User: The target is UPF0102 protein DCZ12_08750 from a Gammaproteobacteria bacterium.

Target sequence: MLKAKTTTIGKQAEKVALHYLTQQGLTLESQNFHSRWGEIDLIMRDHNATLIFVEVRSRKKSRYGNAASSVNITKQQKLIKTALVYLQKFKSPPNTRFDVIAIDHHTGDDLNAHIQWIQNAFESQG

Starting nanobody, numbered sequentially rather than by an antibody scheme: QVQLQESGGGLVQAGGSLRLSCAASGNTRSLRIMGWYRQAPGKEREFVAAIETSGLTYYADSVKGRFTISRDNAKNTVYLQMNSLKPEDTAVYYCASIFRGYWGQGTQVTVSS

Predicted structure:
């Protein structure tokens, strides 16, 4: 059943995330950037020209507190590798960070899906 | 501000070895991923290797098995050990702090046949 990488719900979640981030003042630089190691869902830029690599996750809310908002270490490594490829094109690459948009579904209706924007999702606090 | 200074480049015969160093100074607290890119004459810049503060490493396929990246977190210094060098490794090598957009000025590596 879940053999395909992207479903209709997954594509909807990316559209929701893009709209949300645009409303927050970010600009889209690239979408669905692929490398041989993986894919980055959205690449956004803020007003300071920081490139923000965004992983979009769509999940069902559960009573156990869903750990799906965190990105496991294997996925983080694939995203980092893909970002390293993306940055090859810059003579002077900008500041970058990795963010997660987690979209929770409470009912069958997704009109008011709850959006969590987790900034610097991979970075150690300094 | 962070400053990155590369050293260790030079001329070496094919099959030889070089070790590059990159020392970071200034406010180095946020340098989670550091690494190396290179640019050969007439070619686009390409990724070589990167290392996290945790010690996790990343390599381009073209250098895997020949190059080893390491770091000394206490000294804020990253090293690239380059063994079995080939003429196609000839390039300017740039140290980078990838998440923070800092680059060194580059060090020339020339591998002669």

Expert: All structures and binding changes here are computed predictions, not measurements.

User: The first mutant is p.Tyr58His + p.Ile98Leu. In the binder, CDR2's Tyr58 rests on target Ile80, Lys81 and Leu84, while CDR3's Ile98 touches target Leu84 and hydrogen-bonds through its backbone to Thr96. Is this at least as good as the start?

Expert: No, it is predicted to fall short. His58 keeps only target Lys81, and Leu98 keeps Leu84 but loses the hydrogen bond. Either loss could be responsible.

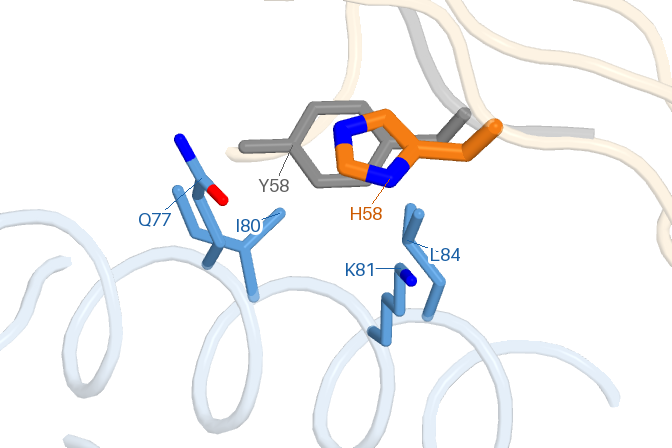
The p.Tyr58His replacement, old side chain gray and new orange, with target Gln77, Ile80, Lys81 and Leu84 in blue. These views use one predicted model apiece and draw its polar contacts as dashes; the text goes by what most predictions agree on, which may be fewer bonds.

User: Binder Ile33, in CDR1, lies against target Ile80. Does p.Ile33Glu disrupt association?

Expert: Yes, predicted association is severely disrupted. No reliable pose emerges, so the new contacts are unknown, but a charge beside hydrophobic Ile80 is probably costly.

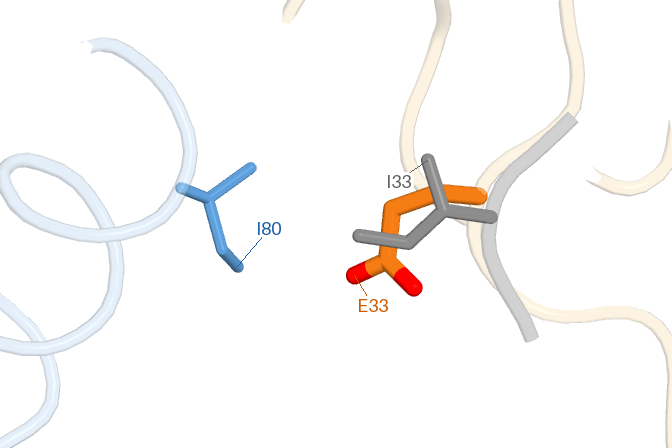
The p.Ile33Glu replacement beside target Ile80.

User: Tell me what p.Tyr58Phe does to affinity, given the tyrosine's contacts with target Ile80, Lys81 and Leu84.

Expert: It leaves predicted affinity about the same. Phenylalanine covers the same three helix residues, and binder Phe99 picks up target Ala83. The hydroxyl seems dispensable, though the start remains the running best.

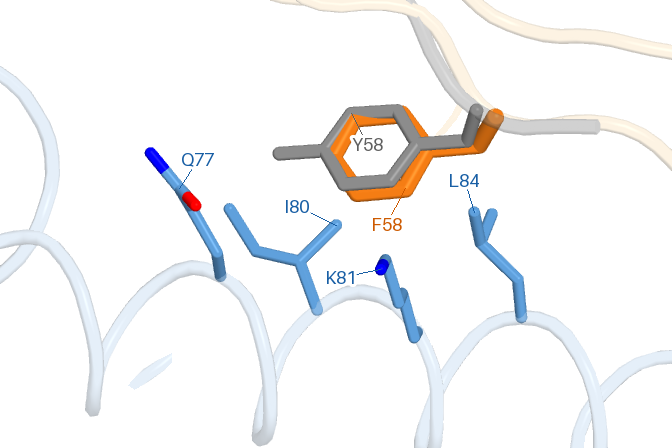
The p.Tyr58Phe replacement with target Gln77, Ile80, Lys81 and Leu84.

User: Binder Leu56, in CDR2, contacts target Gln77. True or false: with p.Leu56Asn, the nanobody no longer binds as well as the running best.

Expert: False; it is predicted to bind about as well. Asn56 only grazes Gln77, which suggests that leucine's contact contributes little. Leucine stays for now.

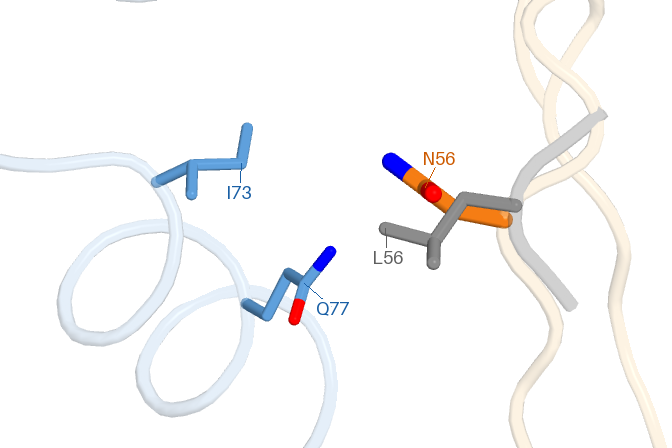
The p.Leu56Asn replacement near target Ile73 and Gln77.

User: Binder Glu52, also in CDR2, just brushes target Ile80. Is p.Glu52Gln a gain-of-affinity replacement?

Expert: Yes, predicted affinity improves, making this the running best. Gln52 still hardly reaches Ile80, but binder Phe99 gains target Ala83, Leu84 and Leu87. Binder Phe47 loses its packing against target Gln88, and binder Ile98 its bond to target Thr96. Removing a charge near a hydrophobic patch may let CDR3 settle against it.

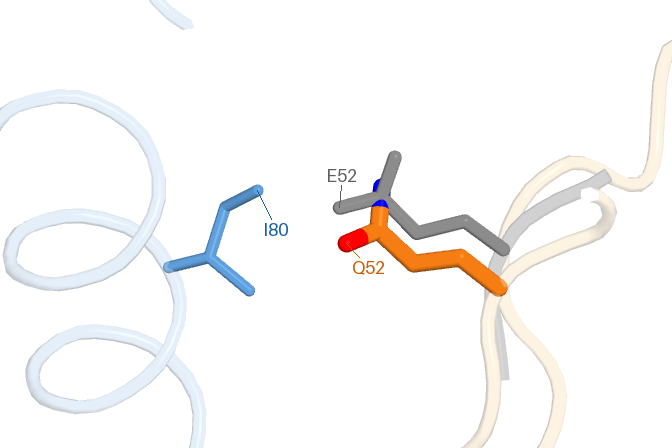
The p.Glu52Gln replacement beside target Ile80.

User: On that background, p.Leu56Ile alters the residue touching target Gln77. I need a binder at least as good as the running best. Does it clear that bar?

Expert: Yes, it is predicted to surpass it, and is carried forward with Gln52. Ile56 still meets Gln77, binder Tyr59 gains a backbone hydrogen bond to target Lys81, and binder Asp61 reaches target Trp37. Branching closer to the backbone may steady CDR2 along the helix.

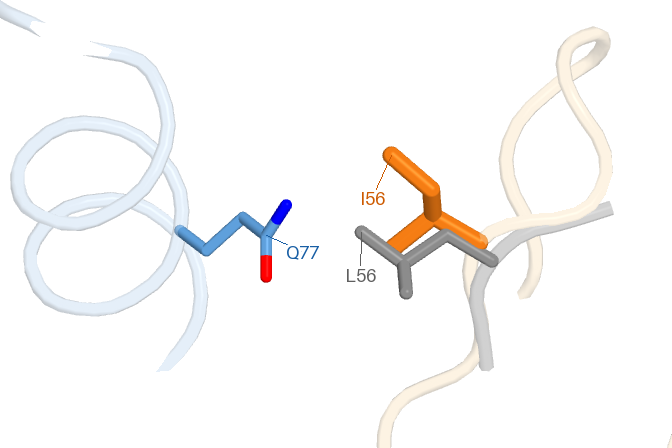
The p.Leu56Ile replacement beside target Gln77.

User: Binder Gln52 makes only glancing contact with target Ile80. Does p.Gln52His disrupt association?

Expert: Yes, modelled association weakens, so glutamine stays. His52 skims target Glu123 instead, and binder Arg45 gains contact with target Lys91. These contacts don't explain the decline.

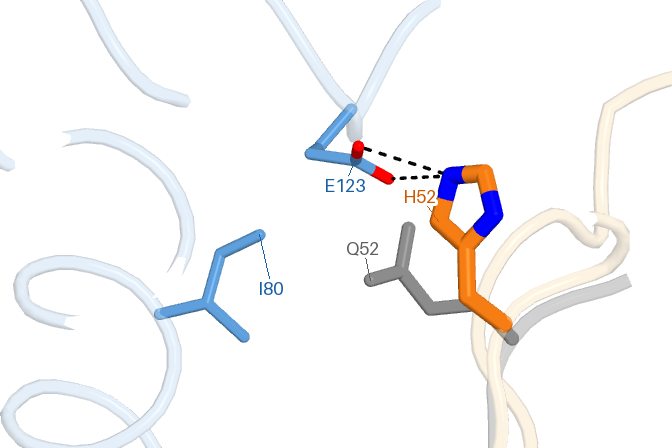
The p.Gln52His replacement with target Ile80 and Glu123.

User: Binder Arg32, in CDR1, currently leans on target Gln125. Tell me what p.Arg32His does to affinity.

Expert: It leaves computed affinity essentially unchanged and is not adopted here. His32 touches target Gln125 and Gly126, while binder Asp61 loses target Trp37. The target's tail apparently has no particular need for arginine.

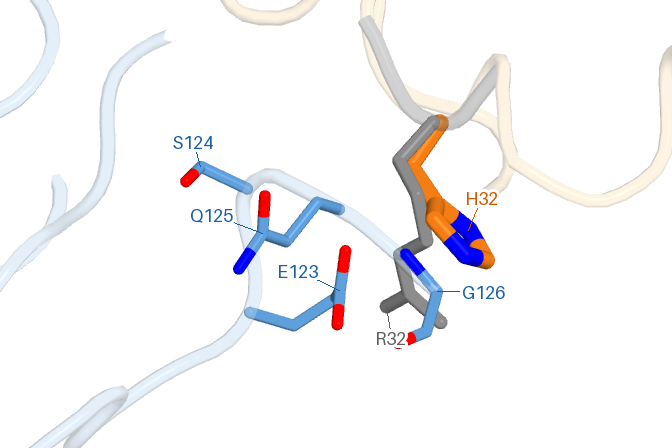
The p.Arg32His replacement along target Glu123 to Gly126.

User: Back to binder Ile56, which sits against target Gln77. True or false: with p.Ile56Ser, binding falls below the running best.

Expert: True, it is predicted to bind less well. Ser56 scarcely reaches Gln77, and the contacts with target Lys81 and Trp37 that arrived with isoleucine disappear. Serine may be too small to brace the loop.

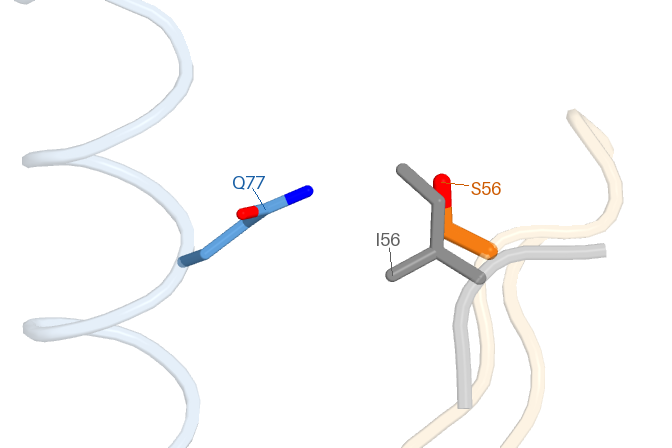
The p.Ile56Ser replacement beside target Gln77.

User: Binder Ser30, in CDR1, has no consistent contact with the target. Does p.Ser30Gly gain affinity?

Expert: No, predicted affinity is about the same, and serine stays. Gly30 forms a backbone-to-backbone hydrogen bond with target Gly126, while binder Asp61 loses target Trp37. A bond to a potentially mobile chain end may be worth little.

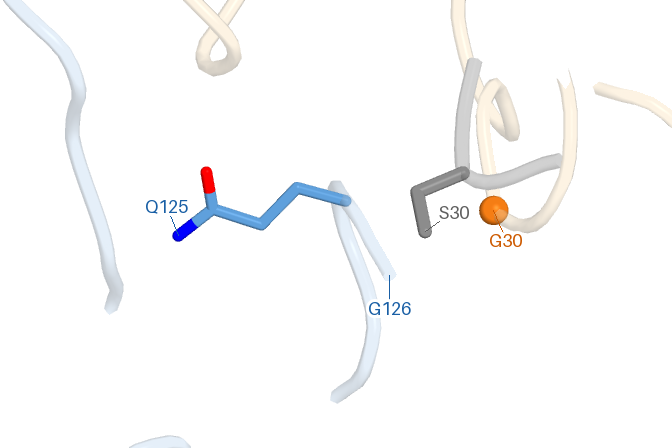
The p.Ser30Gly replacement near target Gln125 and Gly126.

User: Binder Arg100, in CDR3, only grazes target Asn95. Is p.Arg100Leu at least as good as the running best?

Expert: Yes, it roughly matches it in the predictions, without displacing it. Leu100 touches Asn95 just as lightly, so this side chain seems to contribute little in this design.

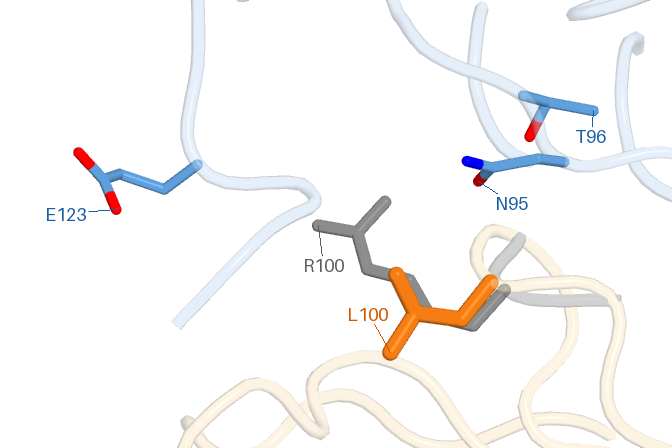
The p.Arg100Leu replacement with target Asn95, Thr96 and Glu123.

User: Next along CDR3, Gly101 brushes target Pro93 and Pro94. Does p.Gly101Asp disrupt association?

Expert: Yes, association is predicted to suffer. Asp101 lightly touches target Pro93 and Asn95, binder Phe47 regains packing against target Gln88, and binder Asp61 loses target Trp37. The cost may come from an unpaired charge or from losing glycine's backbone freedom.

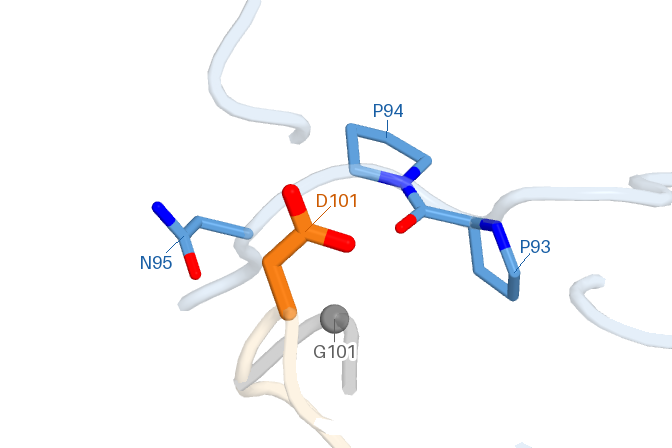
The p.Gly101Asp replacement beside target Pro93, Pro94 and Asn95.

User: Binder Tyr59, in CDR2, bonds through its backbone to target Lys81. Binder Phe99 nestles among target Ile80, Ala83, Leu84, Leu87 and Phe98, with backbone hydrogen bonds to Thr96. Tell me what p.Tyr59Ile + p.Phe99Asp does to affinity.

Expert: It leaves predicted affinity about level, and the running best stands. The pose shifts, Ile59 keeps the Lys81 bond, and Asp99 retains only a backbone bond to Thr96. Backbone bonds can survive a change of side chain, but the contacts don't explain why losing so much packing is tolerated.

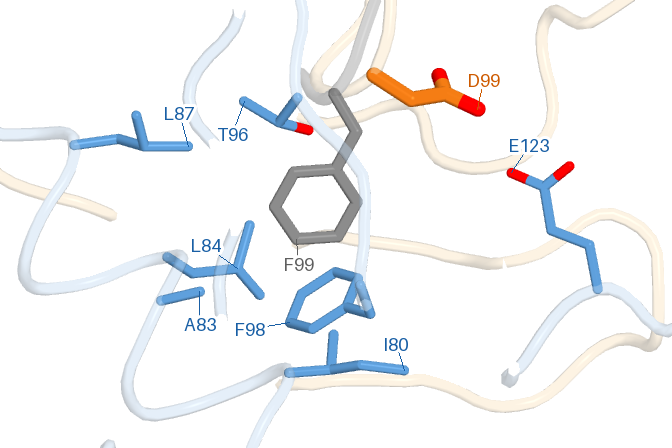
The p.Phe99Asp replacement with target Ile80, Ala83, Leu84, Leu87, Thr96 and Phe98.

User: With p.Tyr58Leu + p.Phe99Leu, that same Phe99 changes alongside binder Tyr58, which now spans target Gln77, Ile80, Lys81 and Leu84. True or false: this mutant binds less well than the running best.

Expert: True, predicted binding is far weaker, and the pose is too uncertain to assign contacts. Leucines may be unable to cover what two aromatic rings do, though neither replacement can be blamed alone.

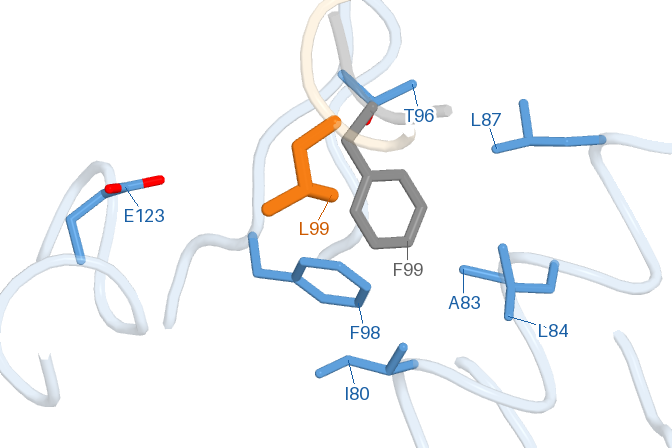
The p.Phe99Leu replacement with target Ile80, Ala83, Leu84, Leu87, Thr96 and Phe98.

User: By itself, p.Tyr58Gln swaps the ring lying across target Gln77, Ile80, Lys81 and Leu84 for an amide. Is it a gain-of-affinity replacement?

Expert: No, it sharply reduces predicted affinity. Gln58 keeps only Lys81 and Leu84, and the pose shifts. Binder Phe47 and Tyr59 lose their backbone bonds to the target, and binder Ala50 leaves target Leu84. Binder Arg32 gains a hydrogen bond to target Gln76, but binder Lys64 approaches the like-charged target Arg36. The ring probably helps seat the whole nanobody.

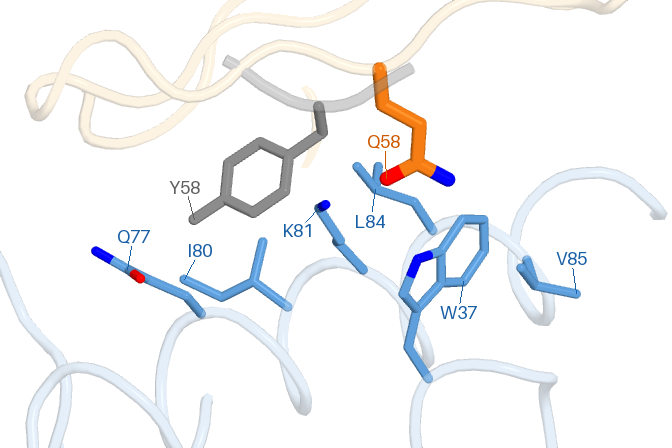
The p.Tyr58Gln replacement with target Trp37, Gln77, Ile80, Lys81, Leu84 and Val85.

User: Binder Arg32 contacts target Gln125, and binder Ile98 contacts target Leu84. Does p.Arg32His + p.Ile98Pro clear the bar set by the running best?

Expert: Yes, it is predicted to surpass it, and both replacements are kept. His32 meets target Ser124, and Pro98 holds Leu84, which binder Ile33 now also touches. Target Glu123 gains packing from binder Phe99 and a salt bridge with binder Arg100. Since p.Arg32His alone changes little, proline may be shaping CDR3 favorably, perhaps in concert with the histidine.

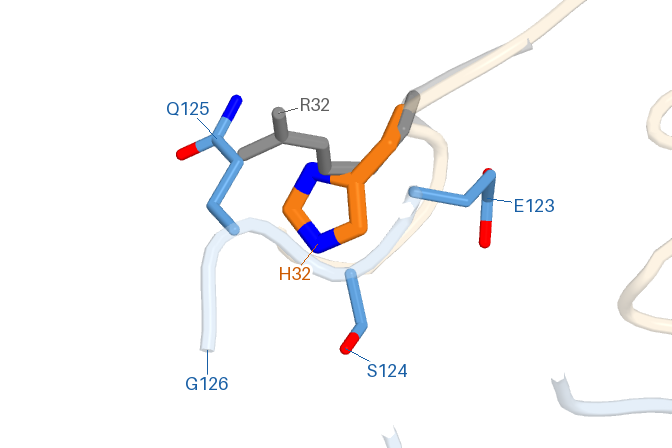
The p.Arg32His replacement in the double mutant, with target Glu123 to Gly126.

User: Which design is best overall?

Expert: It is p.Arg32His + p.Glu52Gln + p.Leu56Ile + p.Ile98Pro, predicted to bind far better than the start, with a confidently modelled interface.

Final sequence: QVQLQESGGGLVQAGGSLRLSCAASGNTRSLHIMGWYRQAPGKEREFVAAIQTSGITYYADSVKGRFTISRDNAKNTVYLQMNSLKPEDTAVYYCASPFRGYWGQGTQVTVSS

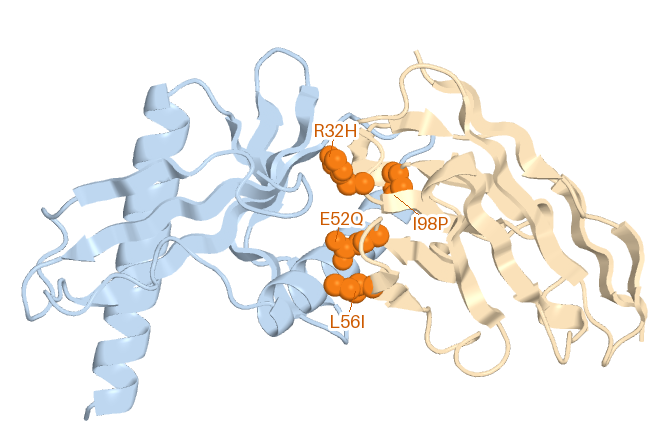
The final complex, target pale blue and binder pale orange, with side chains that differ from the start as orange spheres.

User: What does this target want from a binder?

Expert: The predictions favor broad, largely hydrophobic coverage of the target helix from Gln77 to Gln88. Target Leu84 is the hub, contacted by binder Ile33, Phe47, Ala50, Tyr58, Pro98 and Phe99. Around it, binder Tyr37, Phe47 and Tyr59 hydrogen-bond to the helix, CDR3 bonds to target Asn95 and Thr96, and binder Asp61 and Arg100 form salt bridges with target Arg36 and Glu123, respectively.

On the binder, they favor tyrosine or phenylalanine at 58, isoleucine at 33 and 56, glutamine at 52, glycine at 101, and proline at 98 alongside histidine at 32. Positions 30 and 100 tolerate the replacements tried, and Phe99, for all its contacts, is not shown to be essential. For predicted affinity, avoid acidic residues at 33, 52 and 101, histidine at 52, serine at 56, and the loss of the aromatic ring at 58.